# Changing a nanobody against the cytoplasmic chaperone TorD

Target, TorD from Sphingomonas (possibly a single domain): MPQPIPSSSHDALRRAVECVGSQAALARLLGIAQPSVWKWLSKGKPLPAEYVLTVEAETGIPKEQLRPDLYRLVTEDPVVIESKGTLR

Starting nanobody: QVQLVESGGGLVQAGDSLRLACAASGITISNYLIGWFRQAPGKEREYIARITFSGRFTYYADSVKGRYTISRDNAKNTAYLQMNSLKPEDTANYYCAALEPGSPYSYRPYPAYWGQGTQVTVSS

The binder starts on a largely helical site. Its CDR2 loop meets target Val20, Ala25, Arg28, Leu29 and Glu58 through Gly60, while CDR3 lies against Asp11, Arg14, Arg15, Glu18, Cys19 and Ile61. Numbering is sequential, not an antibody scheme.

All structures and outcomes here reflect a prediction model's view of the interface, not laboratory measurements. Each variant changes binder residues in the template, the best design so far, and is compared with it.

## R108G

Problem: What happens when CDR3 trades an arginine for glycine?

Solution: R108G is strongly disfavored by the calculation. Arg108 only grazes target Glu18, but without it binder Tyr107 loses its hold on target Asp11 and Arg15. Glycine may make the loop too flexible.

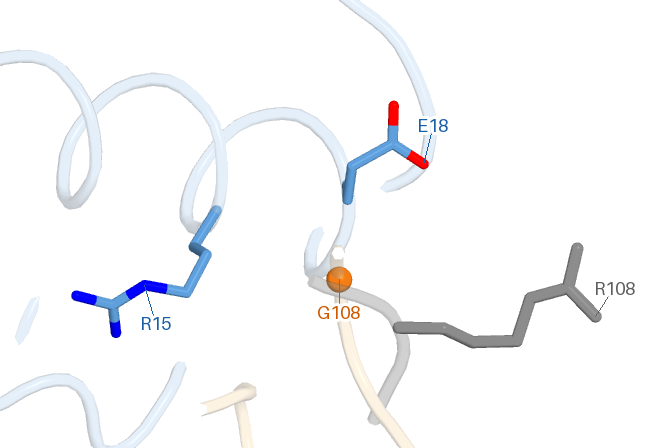
R108G near target Arg15 and Glu18, with the old side chain gray, the new orange and target residues blue. Dashes in these pictures mark polar contacts in a single prediction; some don't hold up in repeat predictions, and the text doesn't count them.

## Y107N

Problem: How does asparagine compare with this CDR3 tyrosine?

Solution: Y107N leaves predicted affinity about level. Asn107 gives up the hydrogen bond and packing with target Asp11 but still rests on Arg14 and Arg15, so the Asp11 contact seems dispensable. Tyr107 stays.

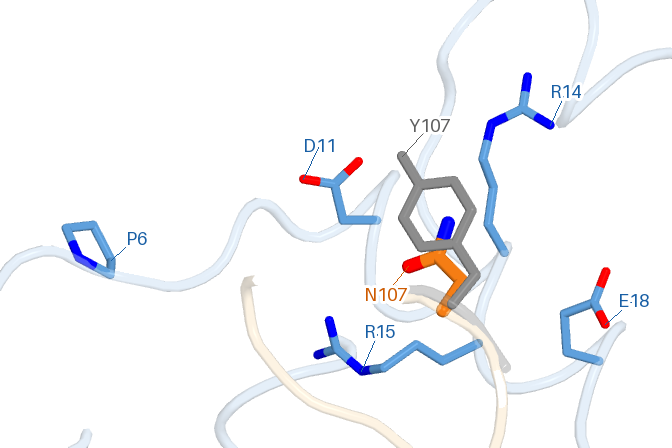
Y107N with target Asp11, Arg14 and Arg15.

## R56I

Problem: What does a branched hydrophobe do at CDR2 position 56?

Solution: R56I is predicted to weaken binding greatly. Arg56 brushes target Arg28, Leu29 and Glu58; isoleucine brushes only Glu58, and binder Arg50 loses its bond to the target's Glu18 backbone. This edge may prefer a polar residue.

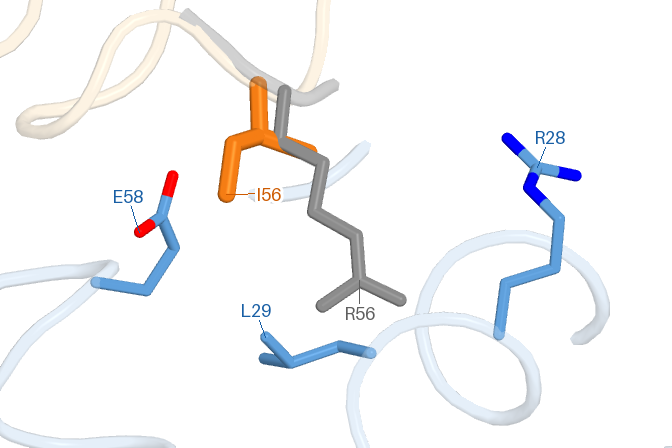
R56I with target Arg28, Leu29 and Glu58.

## F53R

Problem: How does arginine fare in place of a CDR2 phenylalanine?

Solution: F53R is superior by the score and becomes the template. Arg53 keeps the backbone pairing with target Glu58 and the packing on Glu58 through Gly60, adding a hydrogen bond to the Glu56 backbone. A long, positive donor plausibly suits this acidic helix end.

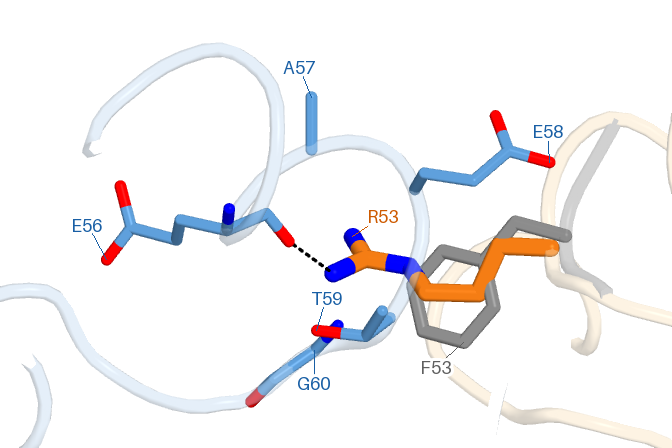
F53R with target Glu56 through Gly60.

## T52H/R53F/G102Y

Problem: What follows from three ring-bearing side chains across CDR2 and CDR3?

Solution: T52H/R53F/G102Y is far inferior by the score, and the model cannot place it reliably. In the template, Thr52 packs on target Val20 and bonds to Glu58, Arg53 bonds to the Glu56 backbone, and Gly102 skims Arg15. Crowding is possible, but no single change can be blamed.

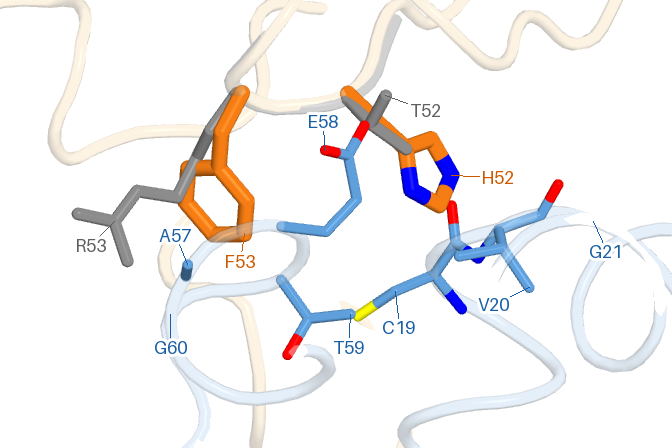
R53F and T52H laid onto the earlier pose, near target Val20 and Glu58.

## T52D/G55T/R56T

Problem: How does CDR2 respond to an aspartate and two threonines?

Solution: Predicted affinity is much lower for T52D/G55T/R56T, whose pose is uncertain. Asp52 could repel target Glu58, Thr55 may strain the glycine turn, and Thr56 removes the arginine that bonds to the target's Arg28 backbone. These effects cannot be separated.

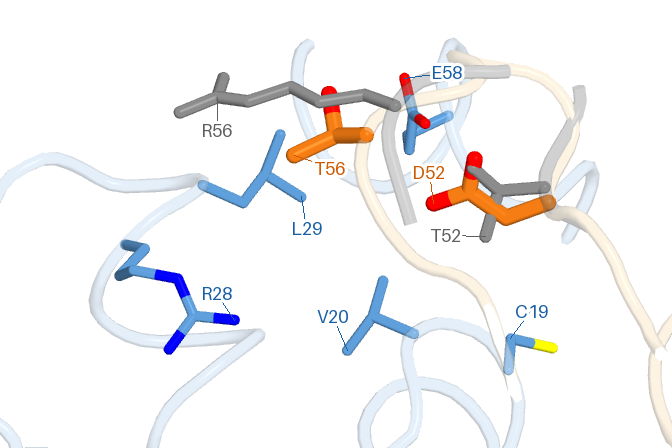
T52D and R56T laid onto the earlier pose, near target Arg28 and Glu58.

## P109T

Problem: What changes when a CDR3 proline becomes threonine?

Solution: The calculation disfavors P109T. Proline's packing on target Glu18 and Cys19 gives way to hydrogen bonds with Glu18, while binder Thr52 and Phe57 lose target Val20. In this template, the new bonds apparently do not repay the lost packing.

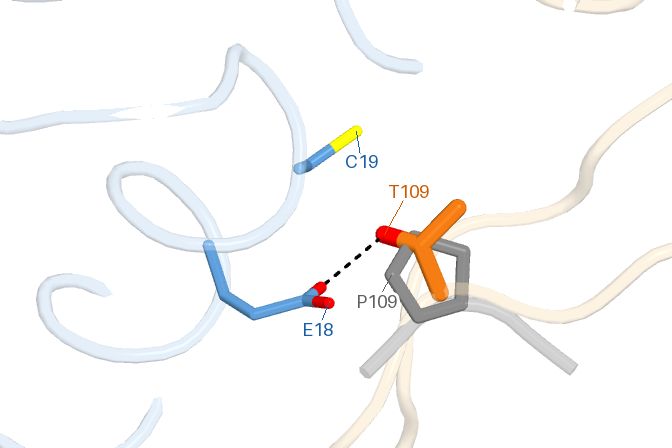
P109T with target Glu18 and Cys19.

## Y107N

Problem: How does this change behave alongside binder Arg53?

Solution: Y107N is again about neutral by the score. Hydrogen bonds to target Asp11 and Arg14 disappear, while packing on Arg14 and Arg15 persists. Such bonds may add little over bonds to water. The template keeps tyrosine.

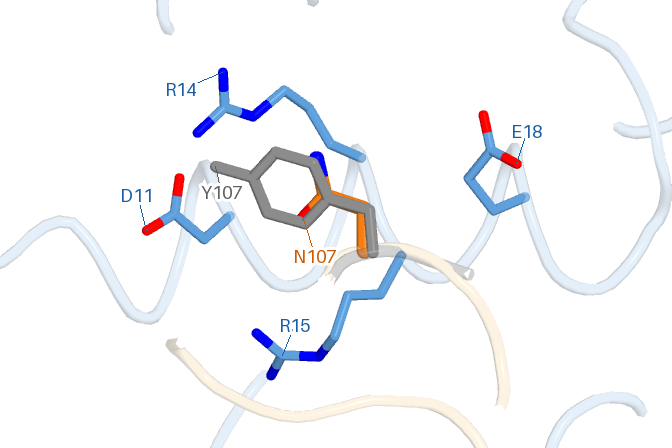
Y107N beside target Asp11, Arg14 and Arg15.

## R50H

Problem: What does histidine do at the start of CDR2?

Solution: R50H is predicted to weaken binding. The shorter side chain bonds to the backbone of target Cys19 instead of Glu18, and binder Phe57 loses target Val20 and Ala25. That lost packing may be the cost.

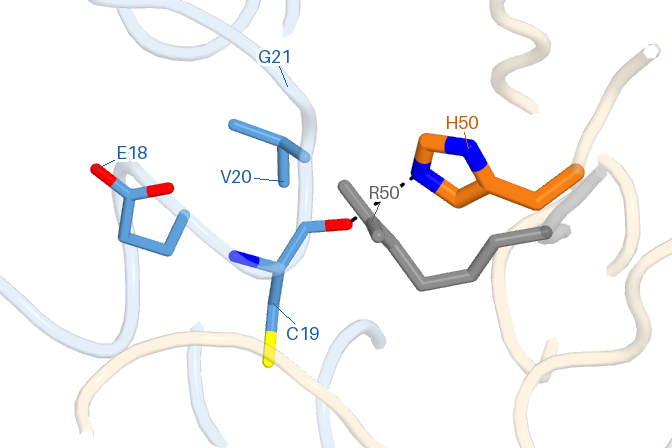
R50H with target Glu18 through Gly21.

## R50H/R56S/P109T

Problem: How do His50 and Thr109 behave together with a serine at 56?

Solution: R50H/R56S/P109T is favored by the calculation and becomes the template. His50 bonds to the backbone of target Cys19 and Val20, Ser56 bonds to Glu58 where arginine reached Arg28, and Thr109 bonds to Glu18. Binder Tyr59 gains packing on target Gly21 and Ala25.

Two of these changes are disfavored alone, so context matters. Ser56 is not tested separately, and the credit belongs to the combination.

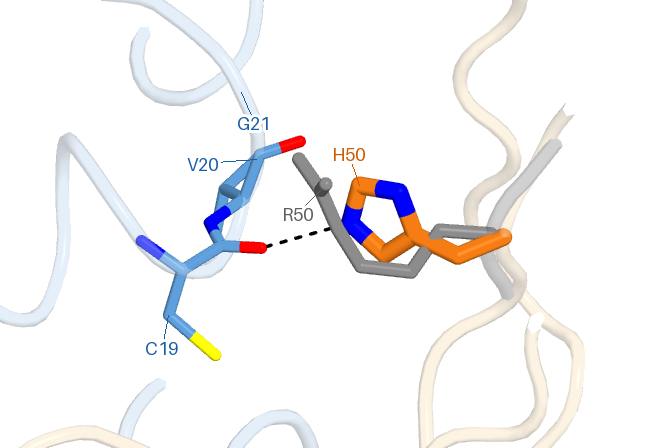
R50H near target Cys19 through Gly21, with the old binder laid onto the new pose.

## F57Y

Problem: What does an added hydroxyl do to this CDR2 ring?

Solution: Predicted affinity is lower with F57Y. Tyrosine gains a hydrogen bond to target Arg28 and keeps Val20 and Ala25, but loses Leu29. This largely nonpolar patch seems to prefer the plain ring.

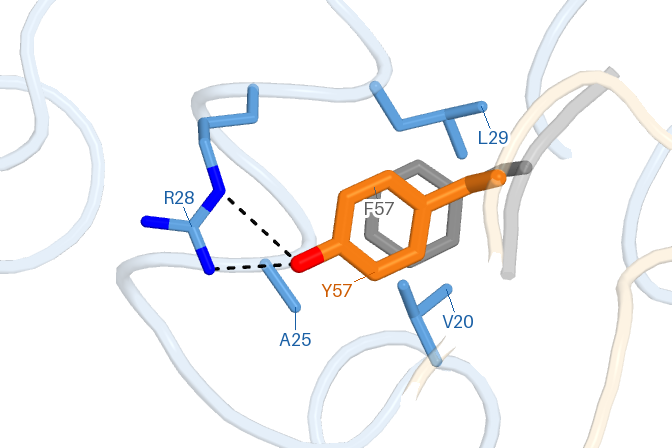
F57Y with target Val20, Ala25, Arg28 and Leu29.

## Y59L

Problem: How does leucine compare with tyrosine at the end of CDR2?

Solution: Y59L is roughly equal by the score and is not adopted. Leucine keeps target Gly21 but loses Ala25, while binder Pro101 gains target Cys19. A ring appears optional here.

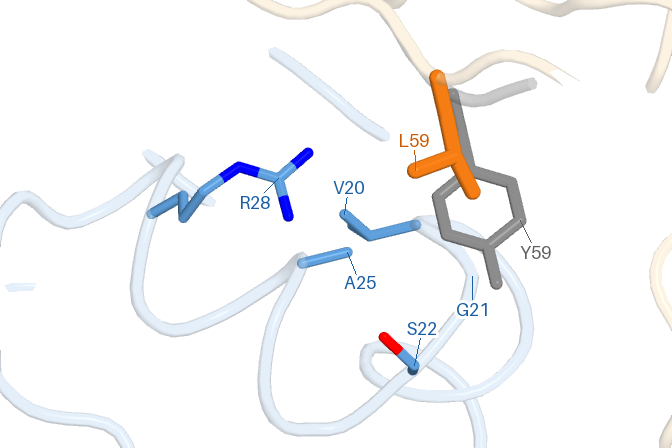
Y59L with target Gly21 and Ala25.

## S106N

Problem: What happens when a CDR3 serine becomes asparagine?

Solution: S106N is predicted to strengthen binding and becomes the template. Ser106 has no stable target contact, and Asn106 only grazes target Ile5, so direct contact explains little.

The pose shifts, however. Binder His50, Thr52 and Phe57 gain packing on target Cys19, Val20 and Glu58, respectively, although the His50–Val20 and Ser56–Glu58 bonds are lost. The benefit may come from this reseating.

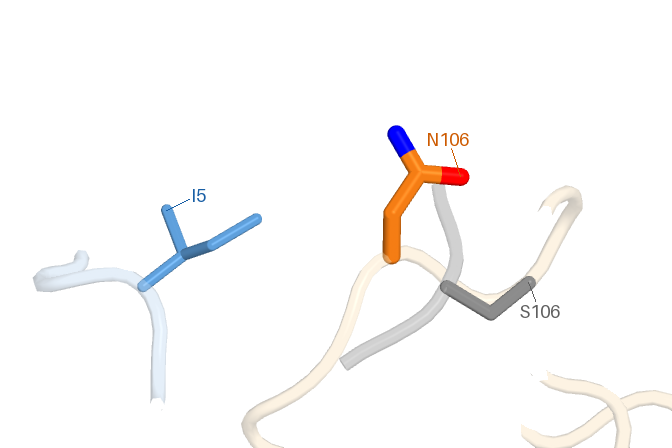
S106N beside target Ile5.

## T58V

Problem: What does replacing a hydroxyl with a methyl do in CDR2?

Solution: The calculation is essentially indifferent to T58V. These similarly shaped side chains both barely reach target Val20 and Gly21, so polarity probably matters little. Thr58 stays.

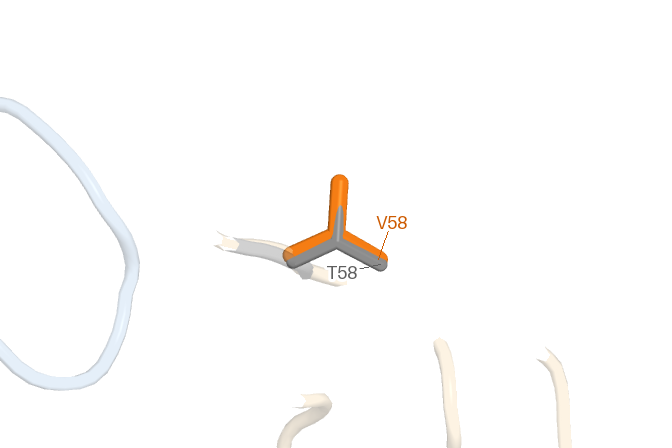
T58V, with no target residue close enough to be drawn.

## Y105L

Problem: How does leucine fare at this CDR3 tyrosine?

Solution: Y105L is far inferior by the score. Tyr105 lies along the target's N-terminal Met1, Pro2, Gln3 and Pro4, whereas leucine packs on Cys19 instead. Binder His50 and Pro101 lose target Cys19, and Pro101 loses its bond to Arg15. The broad ring probably holds the tail in a way leucine cannot.

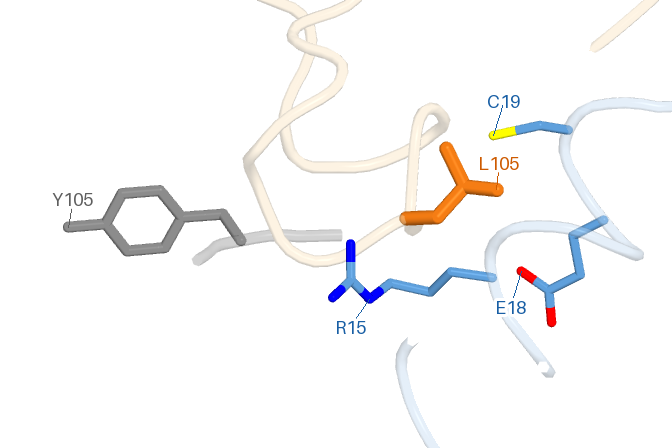
Y105L near target Arg15, Glu18 and Cys19, with the old binder laid onto the new pose.

## L33N/G102D/Y105K

Problem: What do three polar or charged replacements do across CDR1 and CDR3?

Solution: The calculation strongly disfavors L33N/G102D/Y105K and finds no dependable pose. In the template, Leu33 packs on target Cys19 and Thr59, Gly102 bonds through its backbone to Gln65, and Tyr105 covers the tail. Losing that ring fits the Y105L result, but any of the three changes could contribute.

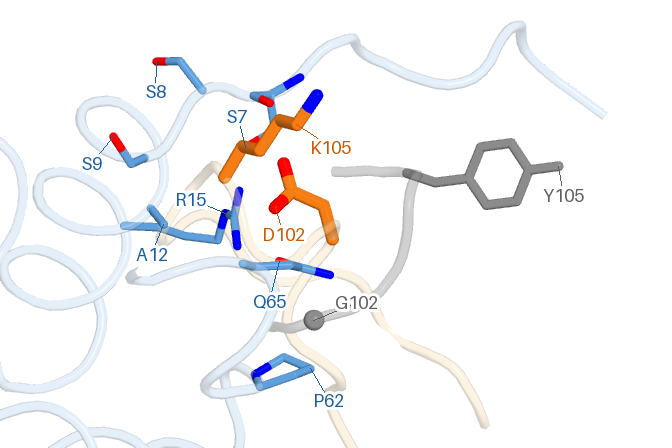
Y105K and G102D laid onto the earlier pose, near target Arg15, Pro62 and Gln65.

## The resulting design

The best design carries R50H/F53R/R56S/S106N/P109T. It is far superior to the start by the score, and its interface is predicted with confidence.

Final sequence: QVQLVESGGGLVQAGDSLRLACAASGITISNYLIGWFRQAPGKEREYIAHITRSGSFTYYADSVKGRYTISRDNAKNTAYLQMNSLKPEDTANYYCAALEPGSPYNYRTYPAYWGQGTQVTVSS

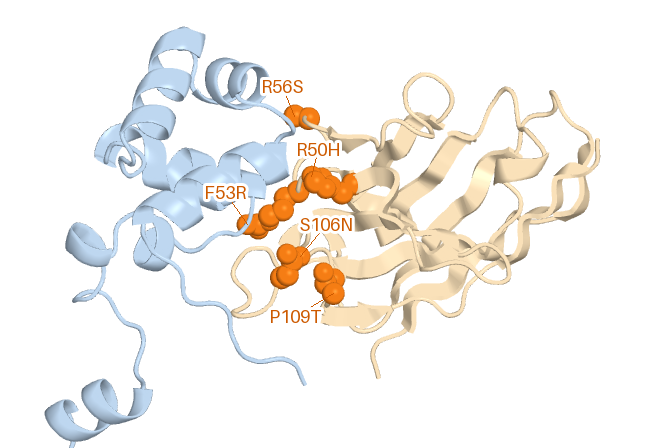
The final complex, with the target pale blue, the binder pale orange and changed side chains as orange spheres.

## What this target wants

In CDR2, the predictions favor Phe57 on target Val20, Ala25 and Leu29, and Arg53 donating hydrogen bonds to the backbone of target Glu56 and Ala57. The small hydroxyl side chains of binder Thr52 and Ser54 engage target Glu58. Binder Leu33, His50 and Pro101 pack around target Cys19, though His50 is favored only as introduced with Ser56 and Thr109.

In CDR3, they favor aromatic Tyr105 against the target's tail, Asn106 beside it, and Arg108, which ends up in a salt bridge with target Glu18. Binder positions 58, 59 and 107 tolerate the changes tried, although Tyr107 is tested only before the pose shifts.

The predictions argue against glycine at binder position 108, isoleucine at 56, tyrosine at 57 and leucine at 105. Replacing Thr52 or Gly102 also looks risky, though that evidence comes only from combined changes.